Q: The target is a thioredoxin family protein from Streptomyces: MKYASAVIEVNSVEQFSELLDTEPRLIVMFTATWCGPCRAIKPEFDRQSMEHGTVTFASVDIDRTPELARQFRIRQVPTFFAIVDGEQHDNFSGANWQRLDDMVHYLASH

The starting antibody Fv, numbered sequentially along each chain, is: VH: EVKLLESGPGLVAPSESLSITCTISGFSLTKYFVSWIRQPPGKGLEWLGVITTDGRTYFNSLFKSRLSITRDNSKSQVFLEMDSLQTDDTAMYYCAKRVKGRGMDYWGQGTSVTVSS VL: EIVMTQSPKFMSTSIGDRVNITCKATQNEPFLITWYQQKPGQSPQALIFLNTNRYTGVPARFTGSGSGTDFTLTINNVKSEDLADYFCLQSNKSPHTFGSGTKLEIK

Folding the sequences together gives this model.
Amino acid sequence: MKYASAVIEVNSVEQFSELLDTEPRLIVMFTATWCGPCRAIKPEFDRQSMEHGTVTFASVDIDRTPELARQFRIRQVPTFFAIVDGEQHDNFSGANWQRLDDMVHYLASH
Amino acid sequence: EVKLLESGPGLVAPSESLSITCTISGFSLTKYFVSWIRQPPGKGLEWLGVITTDGRTYFNSLFKSRLSITRDNSKSQVFLEMDSLQTDDTAMYYCAKRVKGRGMDYWGQGTSVTVSS
Amino acid sequence: EIVMTQSPKFMSTSIGDRVNITCKATQNEPFLITWYQQKPGQSPQALIFLNTNRYTGVPARFTGSGSGTDFTLTINNVKSEDLADYFCLQSNKSPHTFGSGTKLEIK
Repeated sequence: MKYASAVIEVNSVEQFSELLDTEPRLIVMFTATWCGPCRAIKPEFDRQSMEHGTVTFASVDIDRTPELARQFRIRQVPTFFAIVDGEQHDNFSGANWQRLDDMVHYLASH
Repeated sequence: EVKLLESGPGLVAPSESLSITCTISGFSLTKYFVSWIRQPPGKGLEWLGVITTDGRTYFNSLFKSRLSITRDNSKSQVFLEMDSLQTDDTAMYYCAKRVKGRGMDYWGQGTSVTVSS
Repeated sequence: EIVMTQSPKFMSTSIGDRVNITCKATQNEPFLITWYQQKPGQSPQALIFLNTNRYTGVPARFTGSGSGTDFTLTINNVKSEDLADYFCLQSNKSPHTFGSGTKLEIK
């Protein structure tokens, strides 16, 4: 990856549960290596992570951590969740740059 | 070792206010949230609210006009205030550390509050 | 205002039995729930987090299953020390809400 990124790669349920417990503003991208739309939007996700230091950006690969994908009922990738103080506030699926920007702004202002 | 201890008045007259102190040790209020929960006699658990690591609060809407949660980080204390108590506010009151996927894994032993004239 | 509908309210069982306690959320979103055990005269103790994961020290006979809105706590090979009230909790949205509880009695 050539871009500077503050995205946390989540590799376990335990790691994810710690983020839920401690991070006040969290955006989670569910992704997969075989997903073209995921690769297309990933650079923007990385860039946003560097621009918004008050928001914690996390990535979950649905094949590497399938338990989390099942718990969140992930039916397509990419899927994004906005979490404020451990509470789920919003989600959307698909490589939608505008919805991603809106979600990040929402998290940054709350 | 994580510990929470509630301290409250025991008996409160109707229409009066309740003040409970939660004293914590073994974790920092700047790292973990603290929730307040109550349990009326013989009944289930009712979530009252939470204070976050940066001091923001969320309240159960059923109680929100009557509740205040504050803290003193230097004393490792969280305070619950509740106004206009009635007899159905009689309950065991708990504070708890929020952890592991937004659950509460460490609870205080509770303090009993009875609202009676 | 999310209601966690829990059943059964009461259950009487024998040592060695399998017990299922269910919890259903009223909203259609992916809930992440916690299960609690409350023994008589004690504070609640956490059993299961994130729907299916046991807390450290919780016996393997306790298992959590389900995702989305429907969840089950299963107690295999019930023991006398399992006499308790059991509760689910949703923390997806404020106010956080507990299930109404299941009182488990051992014959």

All structures and binding effects here are model predictions, so experiments might show something different.

Q: The first design is light-chain F31→W/L50→F. F31, in CDR-L1, grazes target Q71, and L50, in CDR-L2, rests against target S17. Is it worth pursuing for binding?

A: No, it is predicted to bind far worse than the start, which remains the reference. No reliable placement emerges. Both replacements add bulk beside target helices, so crowding is plausible, though either could be responsible.

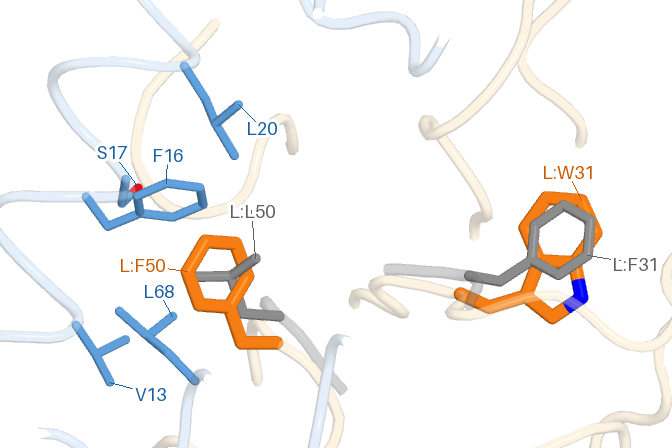
Light-chain F31→W/L50→F near target V13, F16, S17, L20 and L68, with old side chains gray, new ones orange and target residues blue. Dashes in these pictures mark polar contacts in a single prediction; only those that persist from model to model count as bonds in the text.

Q: Heavy-chain R56, in CDR-H2, forms a salt bridge with target D85 but lies near the like charge of target R25. Is R56→Q predicted to improve on the reference?

A: No, it is a predicted step backward. Glutamine only brushes both residues. The salt bridge is probably worth more than relief from the repulsion.

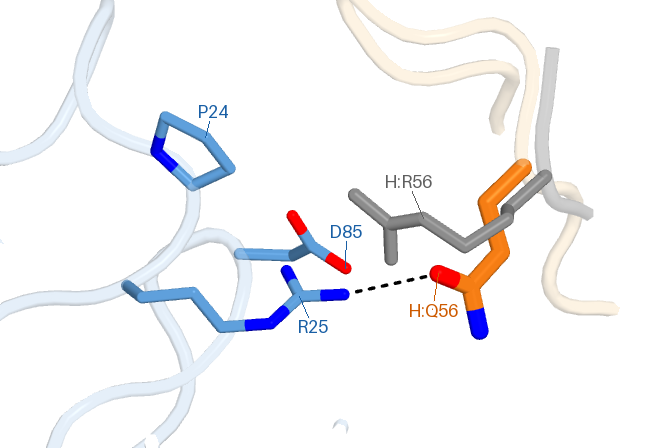
Heavy-chain R56→Q with target P24, R25 and D85.

Q: Light-chain K93, in CDR-L3, makes only glancing contact with target E87 and Q88. True or false: K93→H would boost affinity.

A: True, predicted affinity goes up, and this becomes the reference. Histidine hydrogen-bonds to the backbone of target Q88. Its shorter, stiffer side chain may suit this strand better than flexible lysine.

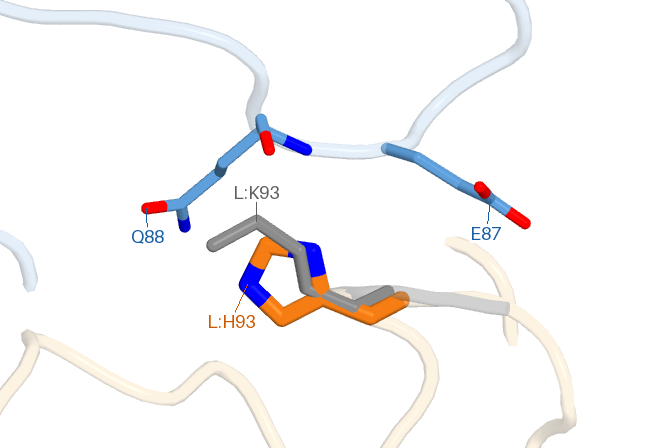
Light-chain K93→H with target E87 and Q88.

Q: Heavy-chain T52 grazes target D85. Light-chain P30 nestles against target F72, R73 and F81, and its backbone hydrogen-bonds to target Q88. Which way does binding move with heavy-chain T52→N/light-chain P30→Q?

A: Sharply downward in the prediction, with no dependable bound arrangement. Losing proline's compact ring against the aromatic patch could explain it, but the replacements are not separated.

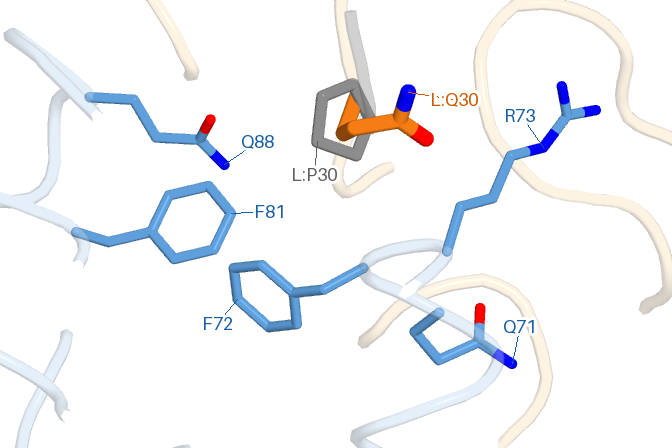
Light-chain P30→Q with target Q71, F72, R73, F81 and Q88.

Q: Light-chain L32, in CDR-L1, lies against target Q71 and F72. Is L32→F worth pursuing?

A: No, predicted binding is far worse. Phenylalanine contacts target L20, F72 and Q88. Contacts appear elsewhere too, but light-chain N51 and T52 lose hydrogen bonds to target Q71 and E67, respectively. The larger ring seems to shift the light chain's fit.

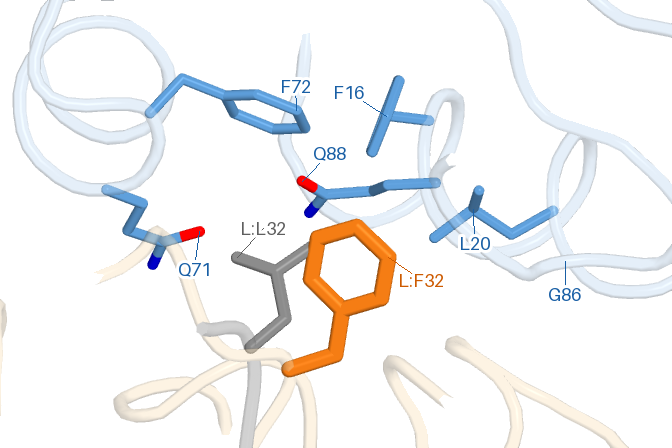
Light-chain L32→F with target L20, Q71, F72 and Q88.

Q: Heavy-chain F33 leans on target D85, while light-chain N92 contacts target Q88 and pairs with it backbone to backbone. Does heavy-chain F33→W/light-chain N92→L improve on the reference?

A: No, it is a large predicted step backward. Both keep those contacts, and leucine adds target F72. However, hydrogen bonds disappear from heavy-chain R98 to target D85, and from light-chain P30 and N51 to target Q88 and Q71. Despite new bonds elsewhere, the greasier pair may unsettle this polar network.

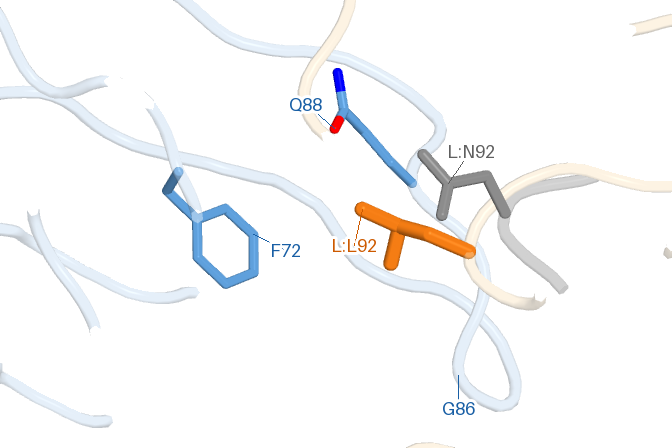
Light-chain N92→L with target F72, G86 and Q88.

Q: Heavy-chain K31 skims target D21 and T22, and light-chain N53 skims target V13. True or false: heavy-chain K31→S/light-chain N53→D would boost affinity.

A: False; predicted affinity goes down. Serine makes no lasting contact, aspartate settles against target V13, and light-chain T52 loses its hydrogen bond to target E67. Both replacements make the binder more negative, which probably suits this acidic surface poorly.

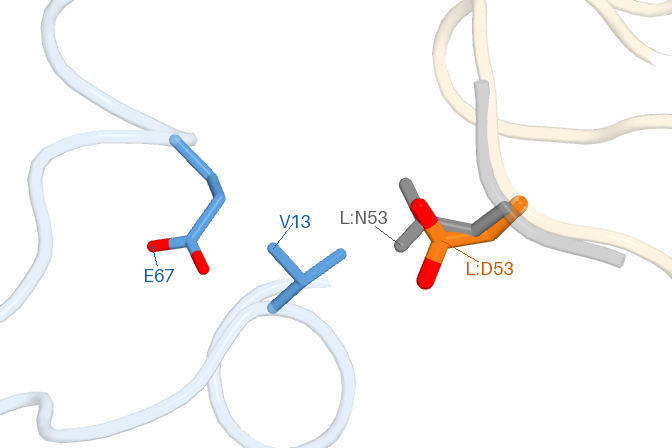
Light-chain N53→D with target V13 and E67.

Q: In CDR-H3, heavy-chain V99 grazes target D21. Heavy-chain R102 lies against target L20 and G86, hydrogen-bonding to the G86 backbone and, through its own backbone, to target D21. Which way does V99→S/R102→S move binding?

A: Upward: predicted binding improves, and this is the new reference. S99 still only grazes target D21, and S102 keeps just the backbone bond to it. The contacts do not explain the gain, though smaller side chains might let the loop settle more easily.

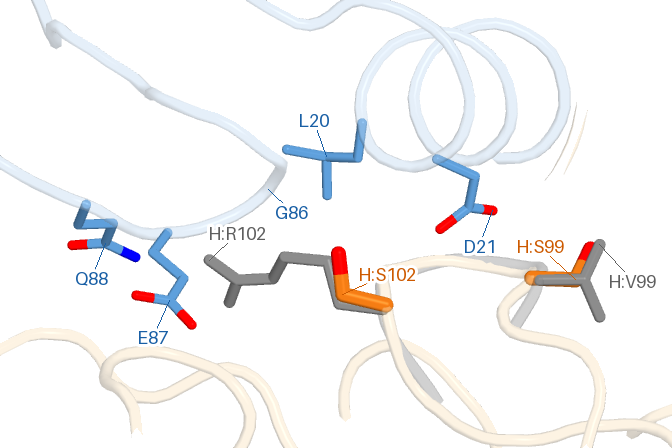
Heavy-chain V99→S/R102→S with target L20, D21 and G86.

Q: Heavy-chain K100 has a salt bridge to target E14 and a backbone hydrogen bond to target D21. Is K100→S worth pursuing?

A: Not for binding, which is predicted to be about unchanged, so the reference stays. The salt bridge goes, the backbone bond survives, and the heavy-chain G101 backbone gains a bond to target S17. The bridge appears dispensable or easily compensated.

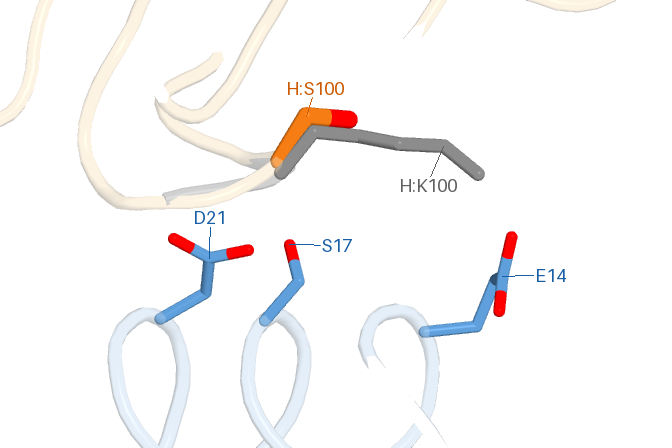
Heavy-chain K100→S with target E14, S17 and D21.

Q: Light-chain S94, in CDR-L3, hydrogen-bonds to target E87 through both backbone and side chain. Is S94→N an improvement?

A: No, the prediction is a step backward. Only the backbone bond remains. Serine's short hydroxyl probably meets the carboxylate at a distance the longer amide cannot match.

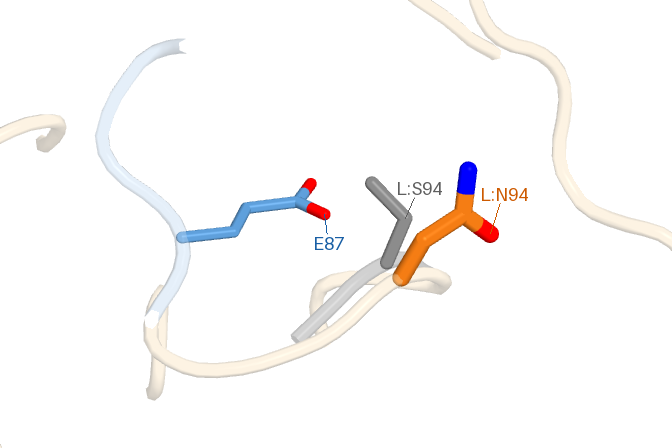
Light-chain S94→N with target E87.

Q: Heavy-chain Y32 rests on target T22, and light-chain S91 brushes target G86 and E87. True or false: heavy-chain Y32→H/light-chain S91→T would boost affinity.

A: True, computed affinity rises, and both enter the reference. Histidine has no stable target contact, and threonine brushes the same residues as serine. These contacts offer no explanation; an indirect effect on loop shape is possible.

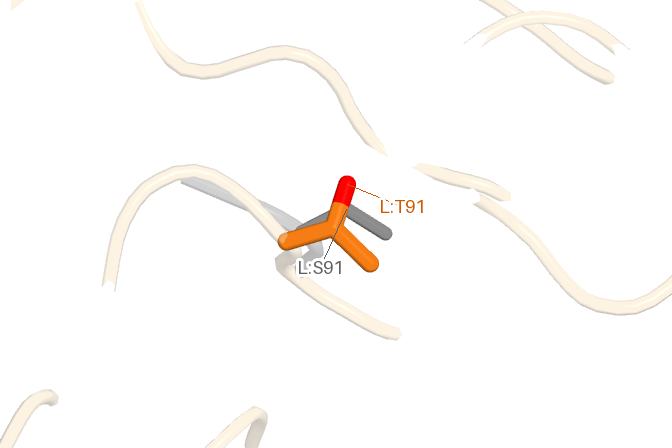
Light-chain S91→T, with no target residue close enough to draw.

Q: Light-chain P30 sits against target F72 and F81 with its backbone bonded to target Q88, while light-chain T91 skims target G86 and E87. Where does P30→Y/T91→K take binding?

A: Steeply downward, by prediction. Tyrosine trades proline's contacts for contact with target R73 and a hydrogen bond to target R75, while lysine stays marginal. Heavy-chain S99 also loses a hydrogen bond to target D21, though its neighbors gain bonds. As with glutamine, giving up proline is a plausible but unisolated cause.

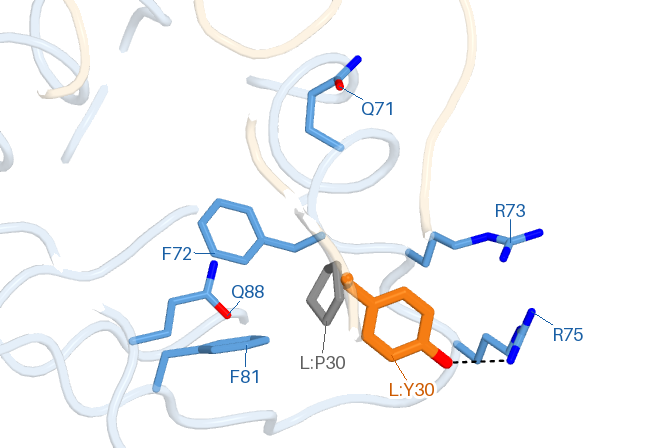
Light-chain P30→Y with target F72, R73, R75, F81 and Q88.

Q: Heavy-chain G103 has no lasting target contact, and light-chain T91 only brushes target G86 and E87. Is heavy-chain G103→A/light-chain T91→S worth pursuing?

A: No, it is expected to bind worse. Neither position changes its contacts, but the bond from heavy-chain S99 to target D21 is lost. Alanine may restrict CDR-H3, or threonine may support CDR-L3 better than serine.

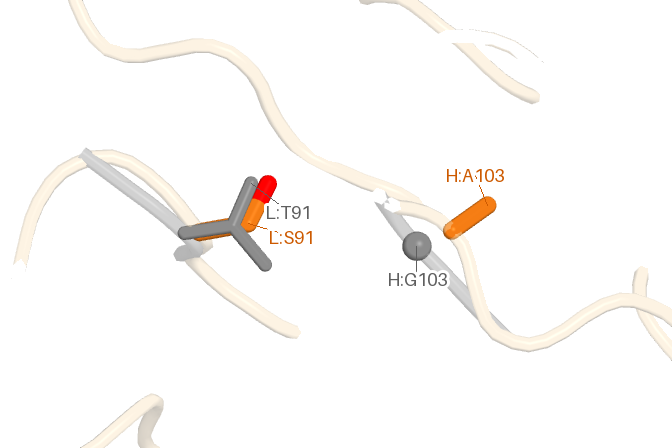
Heavy-chain G103→A/light-chain T91→S, with no target residue close enough to draw.

Q: Heavy-chain Y58 lies against target D85 and hydrogen-bonds to it, while heavy-chain K100 bonds to target E14 and D21. Does Y58→N/K100→L improve on the reference?

A: No, they are predicted to be roughly equal, so the reference stands. Asparagine merely grazes target E87, and leucine keeps only the backbone bond to target D21. Heavy-chain S99 and light-chain S94 also lose bonds, but new ones from heavy-chain R98 and G101 to target L20 and S17 may compensate.

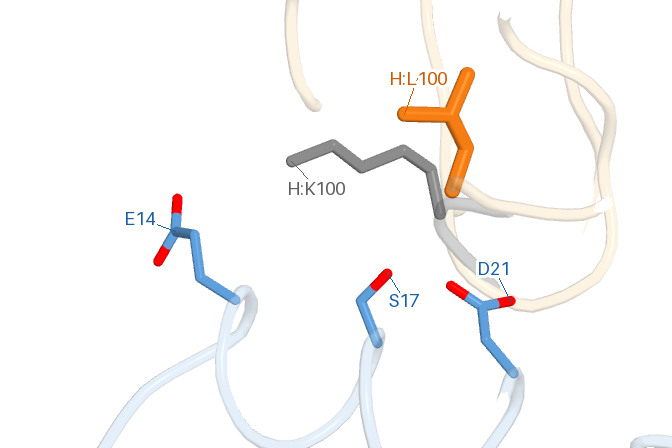
Heavy-chain K100→L with target E14, S17 and D21.

Q: Light-chain N53 now hydrogen-bonds to target E67, and light-chain S94 to target E87. True or false: N53→A/S94→Y would boost affinity.

A: False; modelled affinity falls. Alanine loses its contact. Tyrosine lies against target D85 and E87 and bonds to the D85 backbone, but holds E87 by hydrogen bond only through its own backbone. Light-chain H96 loses its bond to target E87, as does heavy-chain S99 to target D21. Added surface contact apparently cannot replace these bonds to carboxylates.

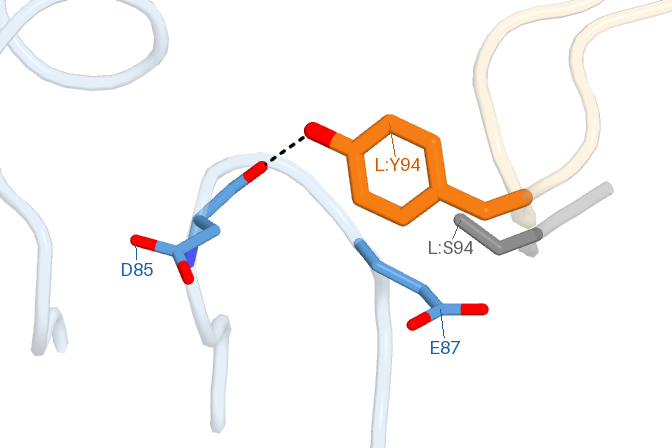
Light-chain S94→Y with target D85 and E87.

Q: Heavy-chain F33 rests on target D85, and the heavy-chain G101 backbone bonds to target D21. Which way does F33→E/G101→F move binding?

A: Far downward in the prediction, and no trustworthy complex emerges. Glutamate would put a negative charge beside target D85, and phenylalanine could crowd the loop. Either might be enough.

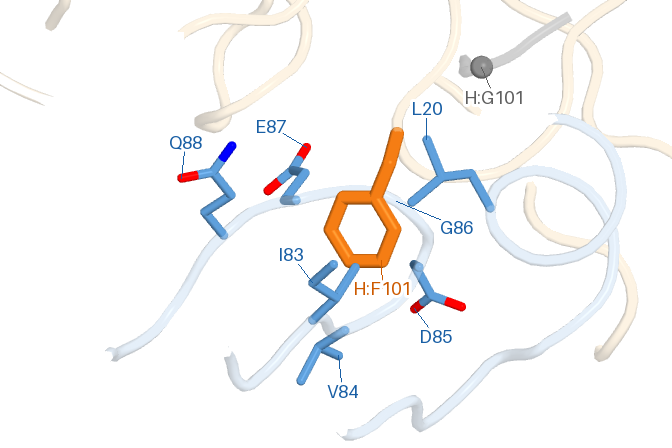
Heavy-chain G101→F, laid onto the earlier design's pose, with target L20, V84, D85, G86 and E87.

Q: Light-chain S94 holds target E87 by backbone and side chain. Is S94→D worth pursuing?

A: No, predicted binding is far worse. Aspartate keeps the backbone bond but presses its negative charge against target E87. Like asparagine and tyrosine, it loses serine's side-chain bond, and repulsion probably deepens the loss.

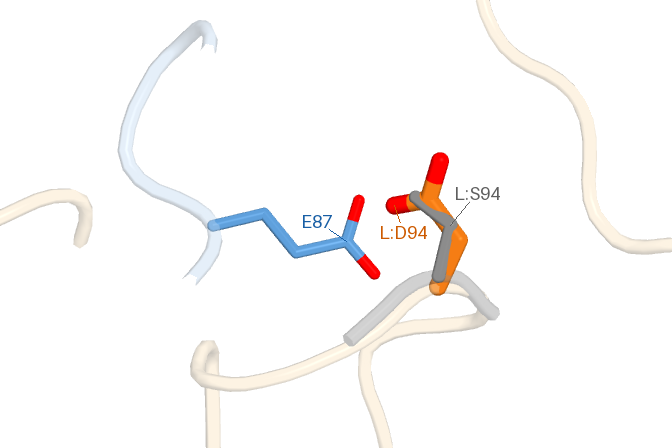
Light-chain S94→D with target E87.

Q: Which design is best overall?

A: The one carrying heavy-chain Y32→H/V99→S/R102→S and light-chain S91→T/K93→H. It has a confidently modelled interface and is predicted to bind far better than the start.

Its sequence is: VH: EVKLLESGPGLVAPSESLSITCTISGFSLTKHFVSWIRQPPGKGLEWLGVITTDGRTYFNSLFKSRLSITRDNSKSQVFLEMDSLQTDDTAMYYCAKRSKGSGMDYWGQGTSVTVSS VL: EIVMTQSPKFMSTSIGDRVNITCKATQNEPFLITWYQQKPGQSPQALIFLNTNRYTGVPARFTGSGSGTDFTLTINNVKSEDLADYFCLQTNHSPHTFGSGTKLEIK

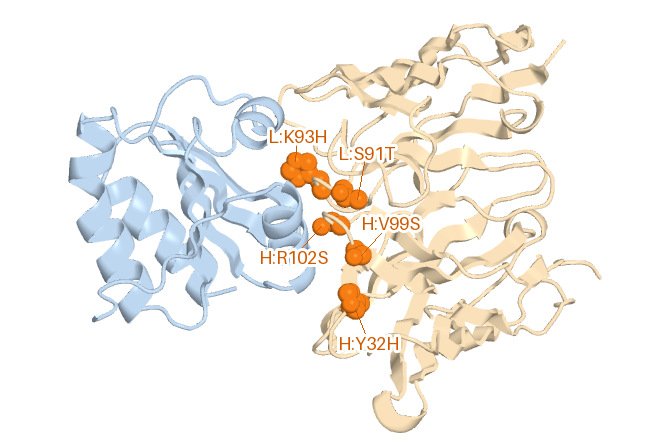
The final complex, with the target pale blue, the binder pale orange and side chains that differ from the start as orange spheres.

Q: What does this target want from a binder?

A: The predictions favor hydrogen-bond donors and well-placed positive charge against its acidic residues. Target D85 takes a salt bridge from heavy-chain R56, with heavy-chain F33, Y58 and R98 alongside. Target E87 prefers the small hydroxyl of light-chain S94, supported by light-chain H96. Target Q88 pairs with light-chain N92 and offers its backbone to histidine at light-chain 93.

Target D21 is held by heavy-chain S99 and the backbone of heavy-chain 100 to 102. Serines at 99 and 102 are favored as a pair, while the side chain at 100 seems to matter little. Heavy-chain H32 and light-chain T91 are also favored together, for unclear reasons.

Around target F72, the predictions favor compact nonpolar residues, light-chain P30 and L32, with polar light-chain 51 to 53 bonding to target Q71 and E67. They argue against negative charge near the target's carboxylates and against larger aromatic rings in the contact loops, even where these add contacts.